The target was ornithine decarboxylase antizyme from Tylenchomorpha.

Target sequence: MAMISNNVSNSSNFCSRGDSDALSGLVKQVSEEWCAHIPEKKTLALFLPHNQLSSKLSREHFVNLLEYCEDELGFNKVLACFNRDGLDAKQGIPRALRCIGFNVLAPEHFPSCLDKSKLFCMVYHI

Starting nanobody, numbered sequentially: QVQLQESGGGLVQPGGSLRLSCAASGFPLEYQRMSWVRQAPGEGREWVSTIRPFKGTTYYADSVEGRFTIARDNVKNTLYLLMDSLKSDDTAVYYCARTRRSGGGWYFDYWGQGTQVTVSS

Computed backbone of the complex, before any changes:
């Protein structure tokens, strides 16, 4: 546990591989630009770029990622994390994620290794 | 605000059928794990059936498999439990519940008010 989460950066551009090659592959199938991190037990954090068009993302691949997290990893939730700088959370990917059931992550629920002053995060409960 | 409202319960003879409905508001059912749970008089709550978000894979307790069908209408945002071949042991208050994963288990963060199903001989 400690070895996995000790090096989380305050940077919104943080990118690290998940716990397995299979997880990394599933994330890249959704978008080559996405990065994954496990900020706390049973939680996947995805770091997403600001200017990505939601129409270019495969819903099928995203659902496959979610099901893998549940079935193979036993995860409880997925976070979608964005750099706050320049983000319009009412449009783009944040809006698309709200439509499929992501909600804004309340500040008191941020994992300690994620900087709530620099990140806008949304949560999906598996 | 999240609300779940069950309906469709009633009195039915053994071997009969009922369809329960659960109207949901405040969230899209398609994107959430939903379950039916029942509680017989004087007993704890018993899980009946679950439908997964998106693809909608369904799961059933052994006691109801083959007799009950969980279904979801995403346009009406309504969850159903189709109950066939009812037995006296199916008598209970039936609840729909939004299901969440926590730790190594499952919990329900929102419940409906319940609908009574009575199977009398």
């Amino acid at each position: 546990m400690a070895m996995i989460s000790n090096n989380v950066s305050n940077s919104s551009n943080f990118c690290s591989r998940g716990d397995s090659d299979a997880l990394s592959g599933l994330v890249k199938q959704v978008s080559e630009e996405w990065c994954a991190h496990i900020p706390e037990k049973k939680t996947l954090a995805l770091f997403l770029p600001h200017n990505q068009l939601s129409s270019k993302l495969s819903r099928e691949h995203f659902v496959n990622l979610l099901e893998y997290c549940e079935d193979e990893l036993g995860f409880n939730k997925v976070l979608a994390c964005f750099n706050r700088d320049g983000l319009d959370a009412k449009q783009g990917i944040p809006r698309a994620l709200r439509c499929i059931g992501f909600n804004v992550l309340a500040p008191e629920h941020f994992p300690s290794c994620l900087d709530k002053s620099k990140l806008f995060c949304m949560v999906y409960h598996i | 605000q999240v609300q779940l409202q069950e309906s469709g319960g009633g009195l039915v003879q053994p071997g009969g059928s009922l369809r329960l409905s659960c109207a949901a508001s405040g969230f899209p059912l398609e994107y959430q794990r939903m379950s039916w749970v029942r509680q017989a008089p004087g007993e704890g709550r018993e899980w009946v059936s679950t439908i997964r978000p998106f693809k909608g894979t369904t799961y059933y307790a052994d006691s109801v498999e083959g007799r009950f069908t969980i279904a979801r209408d995403n346009v009406k945002n309504t969850l159903y439990l189709l109950m066939d071949s009812l037995k006296s042991d199916d008598t209970a208050v039936y609840y729909c519940a939004r299901t969440r994963r926590s730790g190594g288990g499952w919990y329900f963060d929102y419940w409906g008010q319940g609908t009574q199903v009575t199977v009398s001989s």

All structures and outcomes here were computed, not measured.

In the first trial, the Arg33→Ser/Arg52→Gly variant was predicted to lose much of its affinity for the target. In the parent (the best design so far, here the starting nanobody), Arg33 in CDR1 formed a salt bridge with target Glu70, and Arg52 in CDR2 paired with both Glu70 and Asp71. The variant had no reliable pose, probably because neither small, neutral replacement could complement this acidic patch.

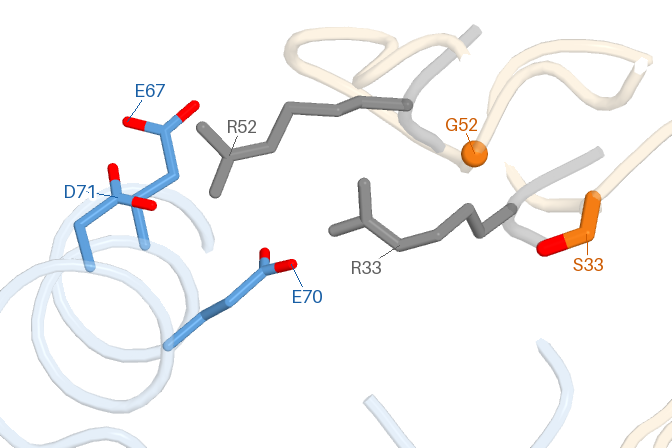
Arg33→Ser/Arg52→Gly near target Glu67, Glu70 and Asp71, with old side chains gray, new ones orange and target residues blue. Here and below, any dashes link polar atoms that lie close in one sampled model; the text counts only contacts that most of the models share.

Versus the parent, Arg52→Pro/Gly103→Pro was predicted to be a far weaker binder. It removed Arg52's charge and put proline at a CDR3 position whose backbone had hydrogen-bonded to target Lys42. Proline also restricts loop shape, but without a dependable complex, neither mutation could be singled out.

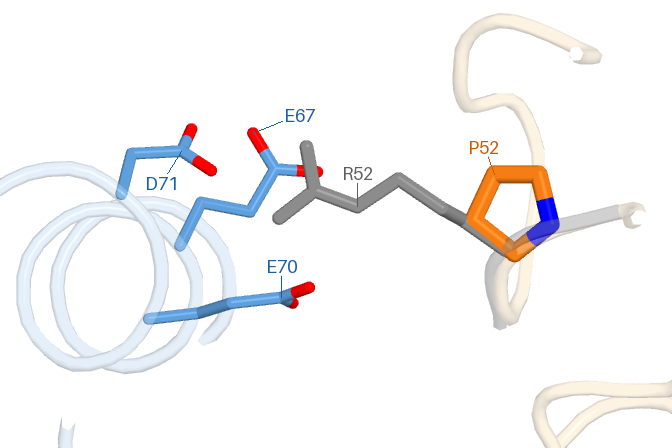
Arg52→Pro, overlaid on the parent's pose, beside target Glu70 and Asp71.

With Phe54→Leu/Gly103→Gln, modelled binding came out far weaker. Phe54 in CDR2 had rested against target Arg59, Val63 and Leu66, along one face of a helix. Leucine offers less packing surface, and glutamine allows less backbone freedom than glycine. Either could explain why no convincing pose emerged.

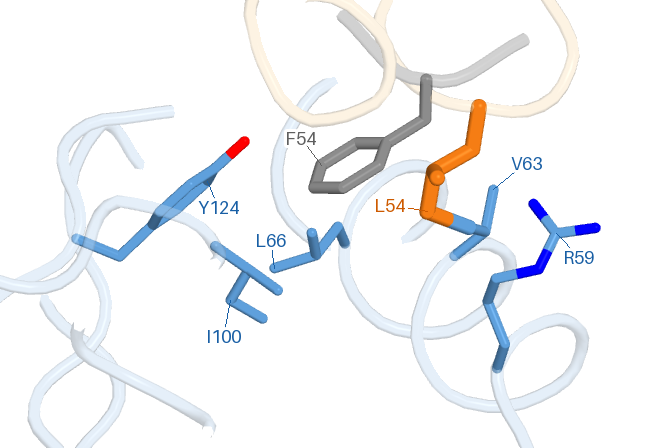
Phe54→Leu among target Arg59, Val63 and Leu66.

The Ser102→Asp variant was expected to lose affinity. Ser102 in CDR3 had only grazed target Asn76, and the variant could not be placed reliably, so the contacts left this loss unexplained.

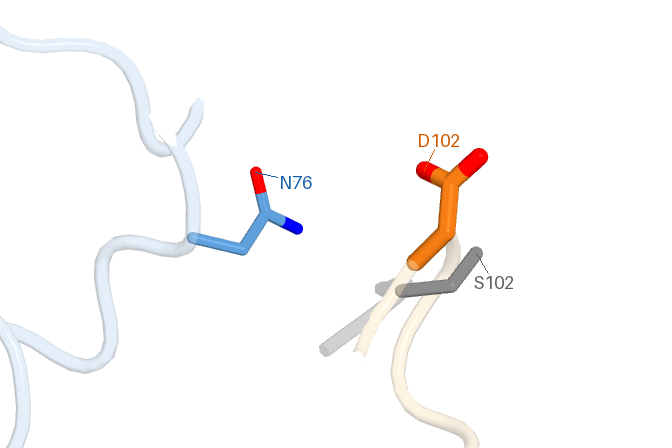
Ser102→Asp beside target Asn76.

Tried alone, Phe54→Leu gave a much weaker predicted binder than the parent, with no trustworthy pose. This mutation was therefore enough for a large loss without any change to binder Gly103. Hydrophobicity alone seemed insufficient: the target surface around Val63 and Leu66 apparently favored a broad, flat ring.

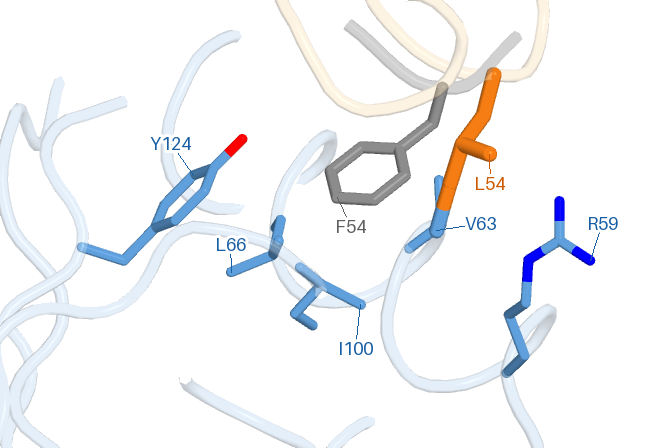
Phe54→Leu with target Arg59, Val63, Leu66, Ile100 and Tyr124.

With Lys55→Arg, computed binding came out far stronger, and this variant became the parent. Lys55 in CDR2 had lain against target Val63 and Glu67, hydrogen-bonding to Asn64 and forming a salt bridge with Glu67. Arginine kept all of this and added a hydrogen bond to the backbone of target Glu60. Its guanidinium group can donate hydrogen bonds in several directions, which plausibly let it engage more of the helix with the same charge.

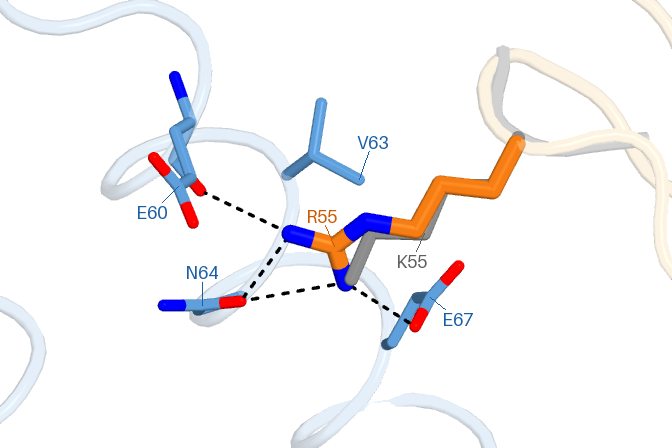
Lys55→Arg alongside target Glu60, Val63, Asn64 and Glu67.

The Phe54→Tyr variant was predicted to lose affinity against this new parent. Tyrosine preserved the packing against target Arg59, Val63 and Leu66 and gained a hydrogen bond to the backbone of target Ile100. Perhaps that bond did not repay the cost of stripping water from the hydroxyl; the contacts alone did not account for the decline.

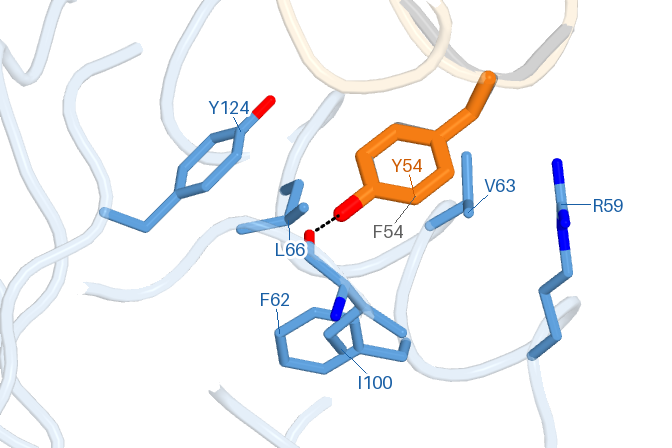
Phe54→Tyr among target Arg59, Val63, Leu66 and Ile100.

Compared with the parent, Tyr31→Arg/Pro53→Asp was modelled as a far weaker binder. Tyr31 in CDR1 had covered target Cys99 and Ile100, with a backbone hydrogen bond to Tyr124, which binder Pro53 only brushed. No reliable pose remained. Placing charge near a nonpolar patch and losing proline's rigidity were both possible causes.

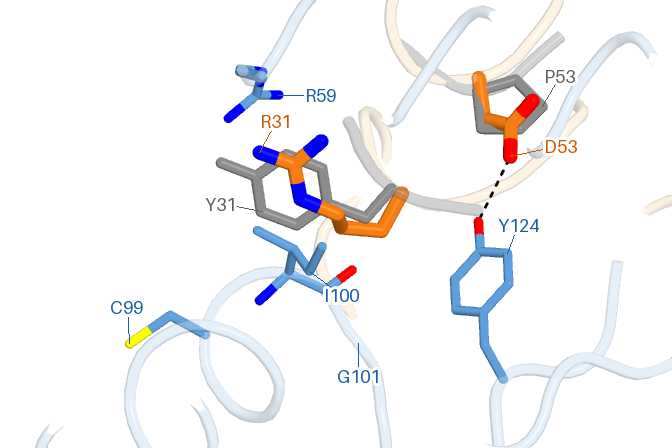
Tyr31→Arg/Pro53→Asp near target Cys99, Ile100 and Tyr124.

With Phe54→Val/Thr57→Ile, predicted binding came out much weaker, and the pose was uncertain. Thr57 in CDR2 had made no lasting target contact, whereas valine was probably too short to reproduce Phe54's packing on the helix. That reading agreed with the leucine result, although Ile57 might also have contributed.

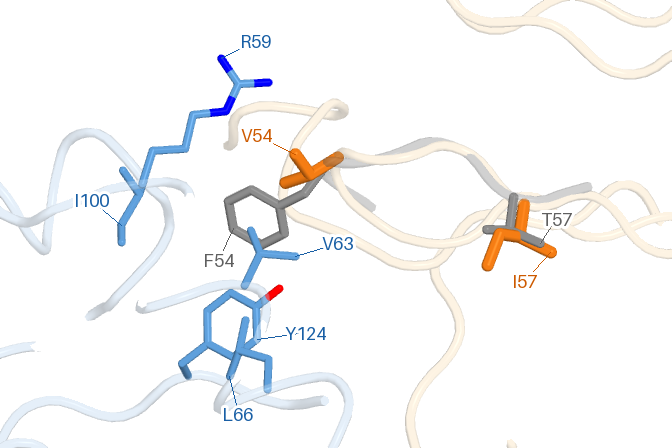
Phe54→Val/Thr57→Ile with target Arg59, Val63 and Leu66.

The Arg52→Asn/Arg55→Thr variant was expected to suffer a large loss of affinity. Between them, these arginines had formed salt bridges with target Glu67, Glu70 and Asp71. Their replacements were polar but short and uncharged, and the lack of a credible pose suggested that this acidic stretch needed reach and positive charge.

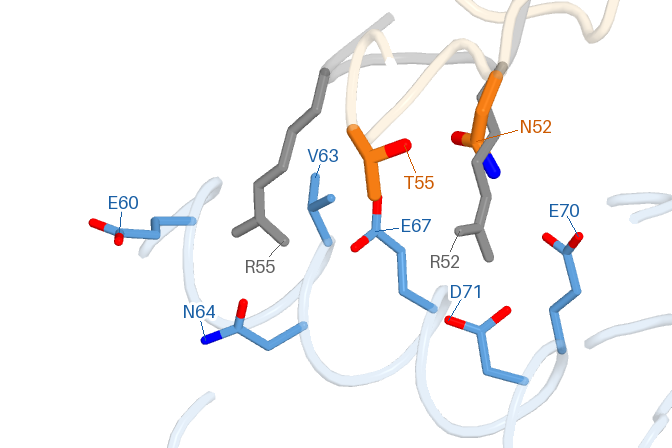
Arg52→Asn/Arg55→Thr, overlaid on the parent's pose, near target Glu60, Glu67, Glu70 and Asp71.

Against the parent, Phe54→Leu/Arg101→Lys was computed to be the weaker binder by far. Leu54 retained only target Val63 of the ring's packing partners. Arg101 in CDR3 had lain against target Gly74, Asn76 and Ile126, with hydrogen bonds to the backbones of Gly74 and Ile126. Lysine kept only Asn76 and bonded instead to the backbone of Glu70. Binder Arg55 also lost its bond to target Glu60. Given its earlier effect alone, Leu54 was the likelier culprit.

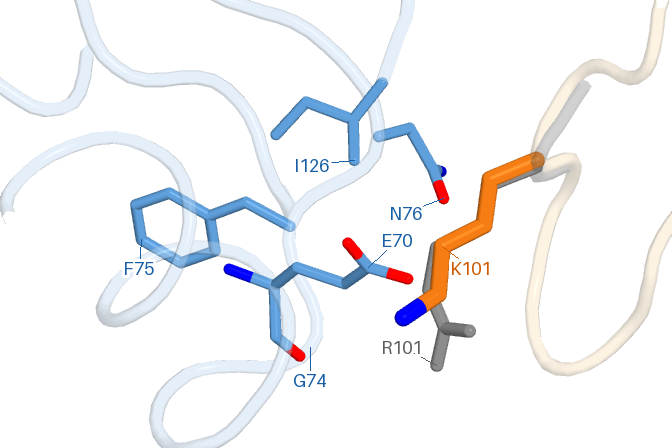
Arg101→Lys among target Glu70, Gly74, Asn76 and Ile126.

With Tyr31→Phe/Arg101→Lys, modelled binding came out about equal, and the parent was retained. Phe31 preserved tyrosine's contacts and also touched target Arg59, suggesting that the hydroxyl was dispensable. Lys101 lost the hydrogen bond to target Gly74, but packed along Gly74, Phe75, Asn76 and Ile126 and kept the backbone pairing with Ile126. Lysine thus seemed tolerable, unless the two mutations had offsetting effects.

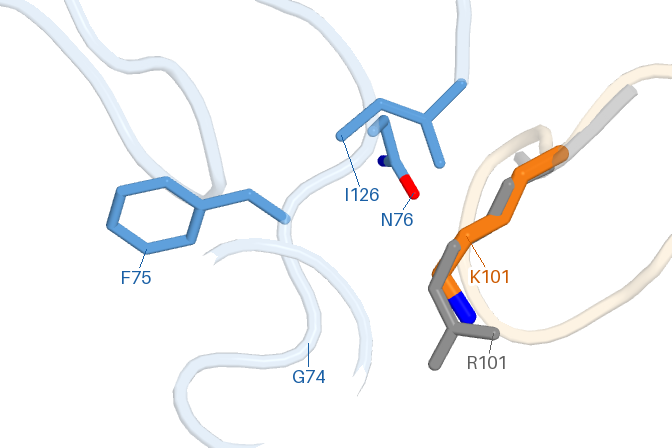
Arg101→Lys beside target Gly74, Phe75, Asn76 and Ile126.

The Tyr31→Asp/Phe54→Arg variant was predicted to lose a great deal of affinity and had no dependable pose. Both rings had covered largely nonpolar target surface, including Val63, Leu66, Cys99 and Ile100. Charged groups are costly to bury, which probably made them poor substitutes here.

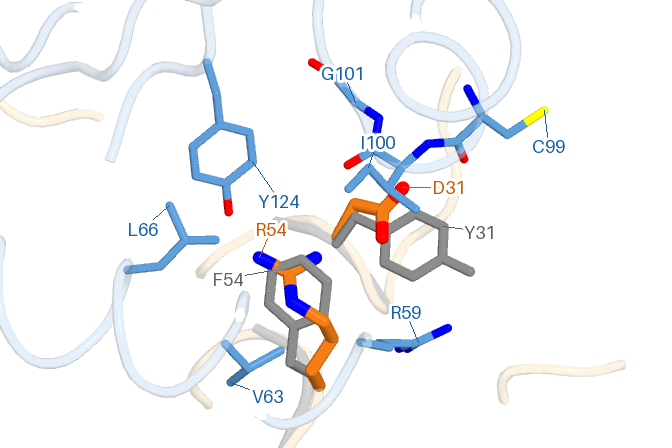
Tyr31→Asp/Phe54→Arg, overlaid on the parent's pose, near target Val63, Leu66, Cys99 and Ile100.

Relative to the parent, Arg100→Lys/Gly103→Met was expected to be a much weaker binder. Arg100 in CDR3 had leaned on target His125, which lysine scarcely reached. Met103 packed against target Lys41 and Lys42, where glycine had only skimmed Lys42 and Asn76, but binder Arg101 lost its packing with target Ile126. The new contacts apparently did not compensate for a looser fit at the end of the target chain.

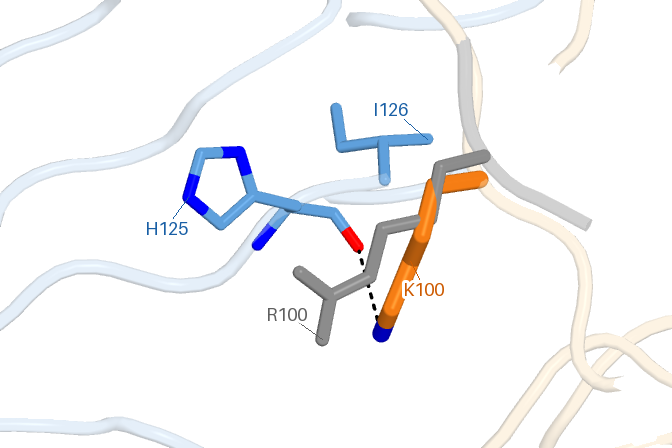
Arg100→Lys beside target His125 and Ile126.

With Arg52→Gln/Ser102→Thr, computed binding came out far weaker, with no convincing pose. Neutral glutamine could not replace the salt bridges to target Glu70 and Asp71, while Ser102 had made only marginal contact with target Asn76. Every variant lacking Arg52 had fared badly, pointing to its importance, though each carried a second mutation.

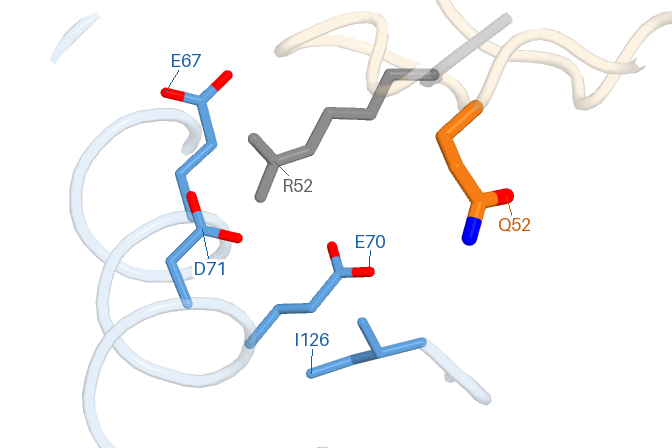
Arg52→Gln near target Glu67, Glu70 and Asp71.

The Thr99→Ser/Trp106→Tyr variant was predicted to gain affinity, and both CDR3 mutations were carried forward. Trp106 had rested on target Glu70, whereas tyrosine hydrogen-bonded to it, and a hydroxyl is a good partner for a carboxylate. Binder position 99 made no persistent target contact before or after, but an indirect contribution through loop shape remained possible.

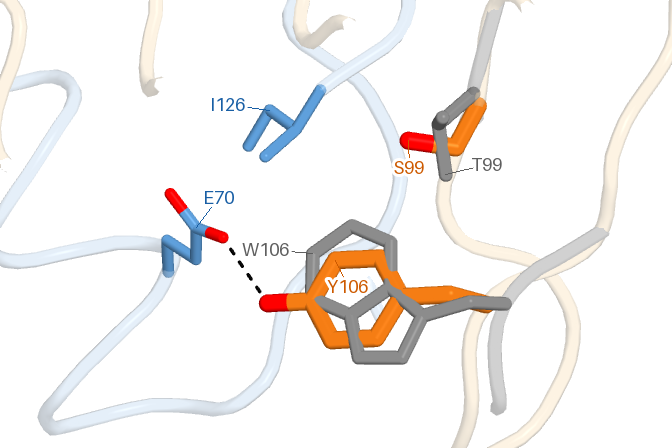
Thr99→Ser/Trp106→Tyr with target Glu70 and Ile126.

Versus that parent, Ser102→Glu/Gly104→Asp was modelled as the stronger binder and replaced it. Gly104 in CDR3 had lacked a stable partner, but aspartate formed a salt bridge with target Lys42. Glu102, like serine, merely brushed target Asn76. Elsewhere, binder Arg100 gained a hydrogen bond to target His125, and Phe54 lost its packing with target Arg59. The new charge pair was a plausible source of the gain, although no variant isolated it.

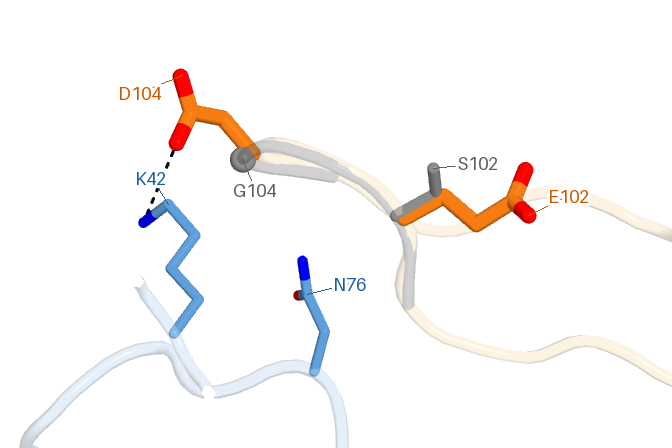
Ser102→Glu/Gly104→Asp near target Lys42 and Asn76.

With Glu30→Asp/Phe54→Tyr, predicted binding came out weaker. Asp30 in CDR1 kept glutamate's salt bridge to target Arg59. Tyr54 again bonded to the backbone of target Ile100 and added packing with Arg59 and Tyr124. Binder Tyr31 gained contacts with target Cys99 and Gly101, while binder Arg100 lost its hydrogen bond to His125. The decline echoed that of Tyr54 alone, though an effect of the shorter Asp30 could not be excluded.

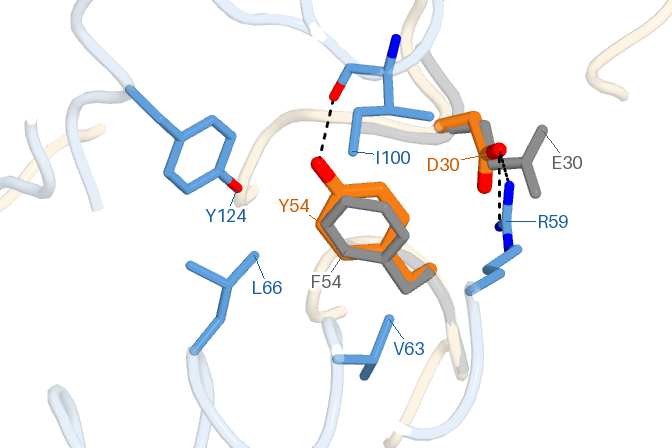
Glu30→Asp/Phe54→Tyr among target Arg59, Val63, Leu66, Ile100 and Tyr124.

The best design overall carried Lys55→Arg/Thr99→Ser/Ser102→Glu/Gly104→Asp/Trp106→Tyr. It was predicted to bind far better than the starting nanobody, with a confidently modelled interface.

Final sequence: QVQLQESGGGLVQPGGSLRLSCAASGFPLEYQRMSWVRQAPGEGREWVSTIRPFRGTTYYADSVEGRFTIARDNVKNTLYLLMDSLKSDDTAVYYCARSRREGDGYYFDYWGQGTQVTVSS

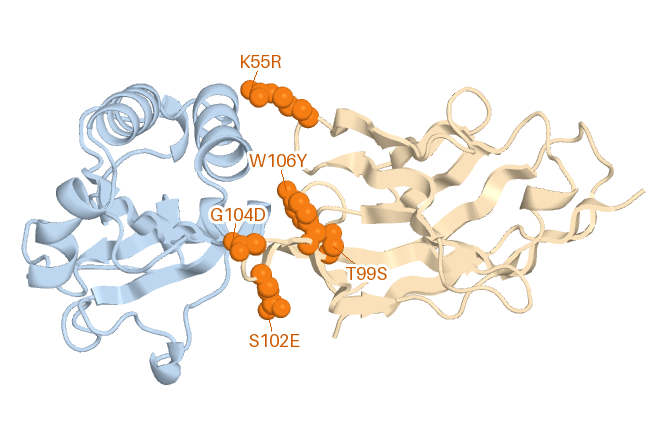
The final complex, with the target pale blue, the binder pale orange and side chains that differ from the start as orange spheres.

Overall, the predictions favored a binder that met the target's acidic helix with long, positive side chains: Arg33 and Arg52 at target Glu70, Arg52 also at Asp71, and arginine over lysine at position 55, spanning target Glu60 to Glu67. Beside these, they favored aromatic rings on the nonpolar surface, with phenylalanine at binder position 54 against target Val63, Leu66 and Ile100, and tyrosine or probably phenylalanine at 31 against Cys99 and Ile100.

In CDR3, the preferred arrangement had Arg100 on target His125, arginine or perhaps lysine at 101 pairing its backbone with target Ile126, and Tyr106 bonding to target Glu70. Acidic binder residues suited the target's basic ones, with Glu30 facing Arg59 and Asp104 facing Lys42. The predictions argued against neutralizing the helix-facing arginines, putting charges in place of the rings at 31 and 54, or exchanging Phe54 for a smaller aliphatic residue or for tyrosine, despite tyrosine's extra hydrogen bond.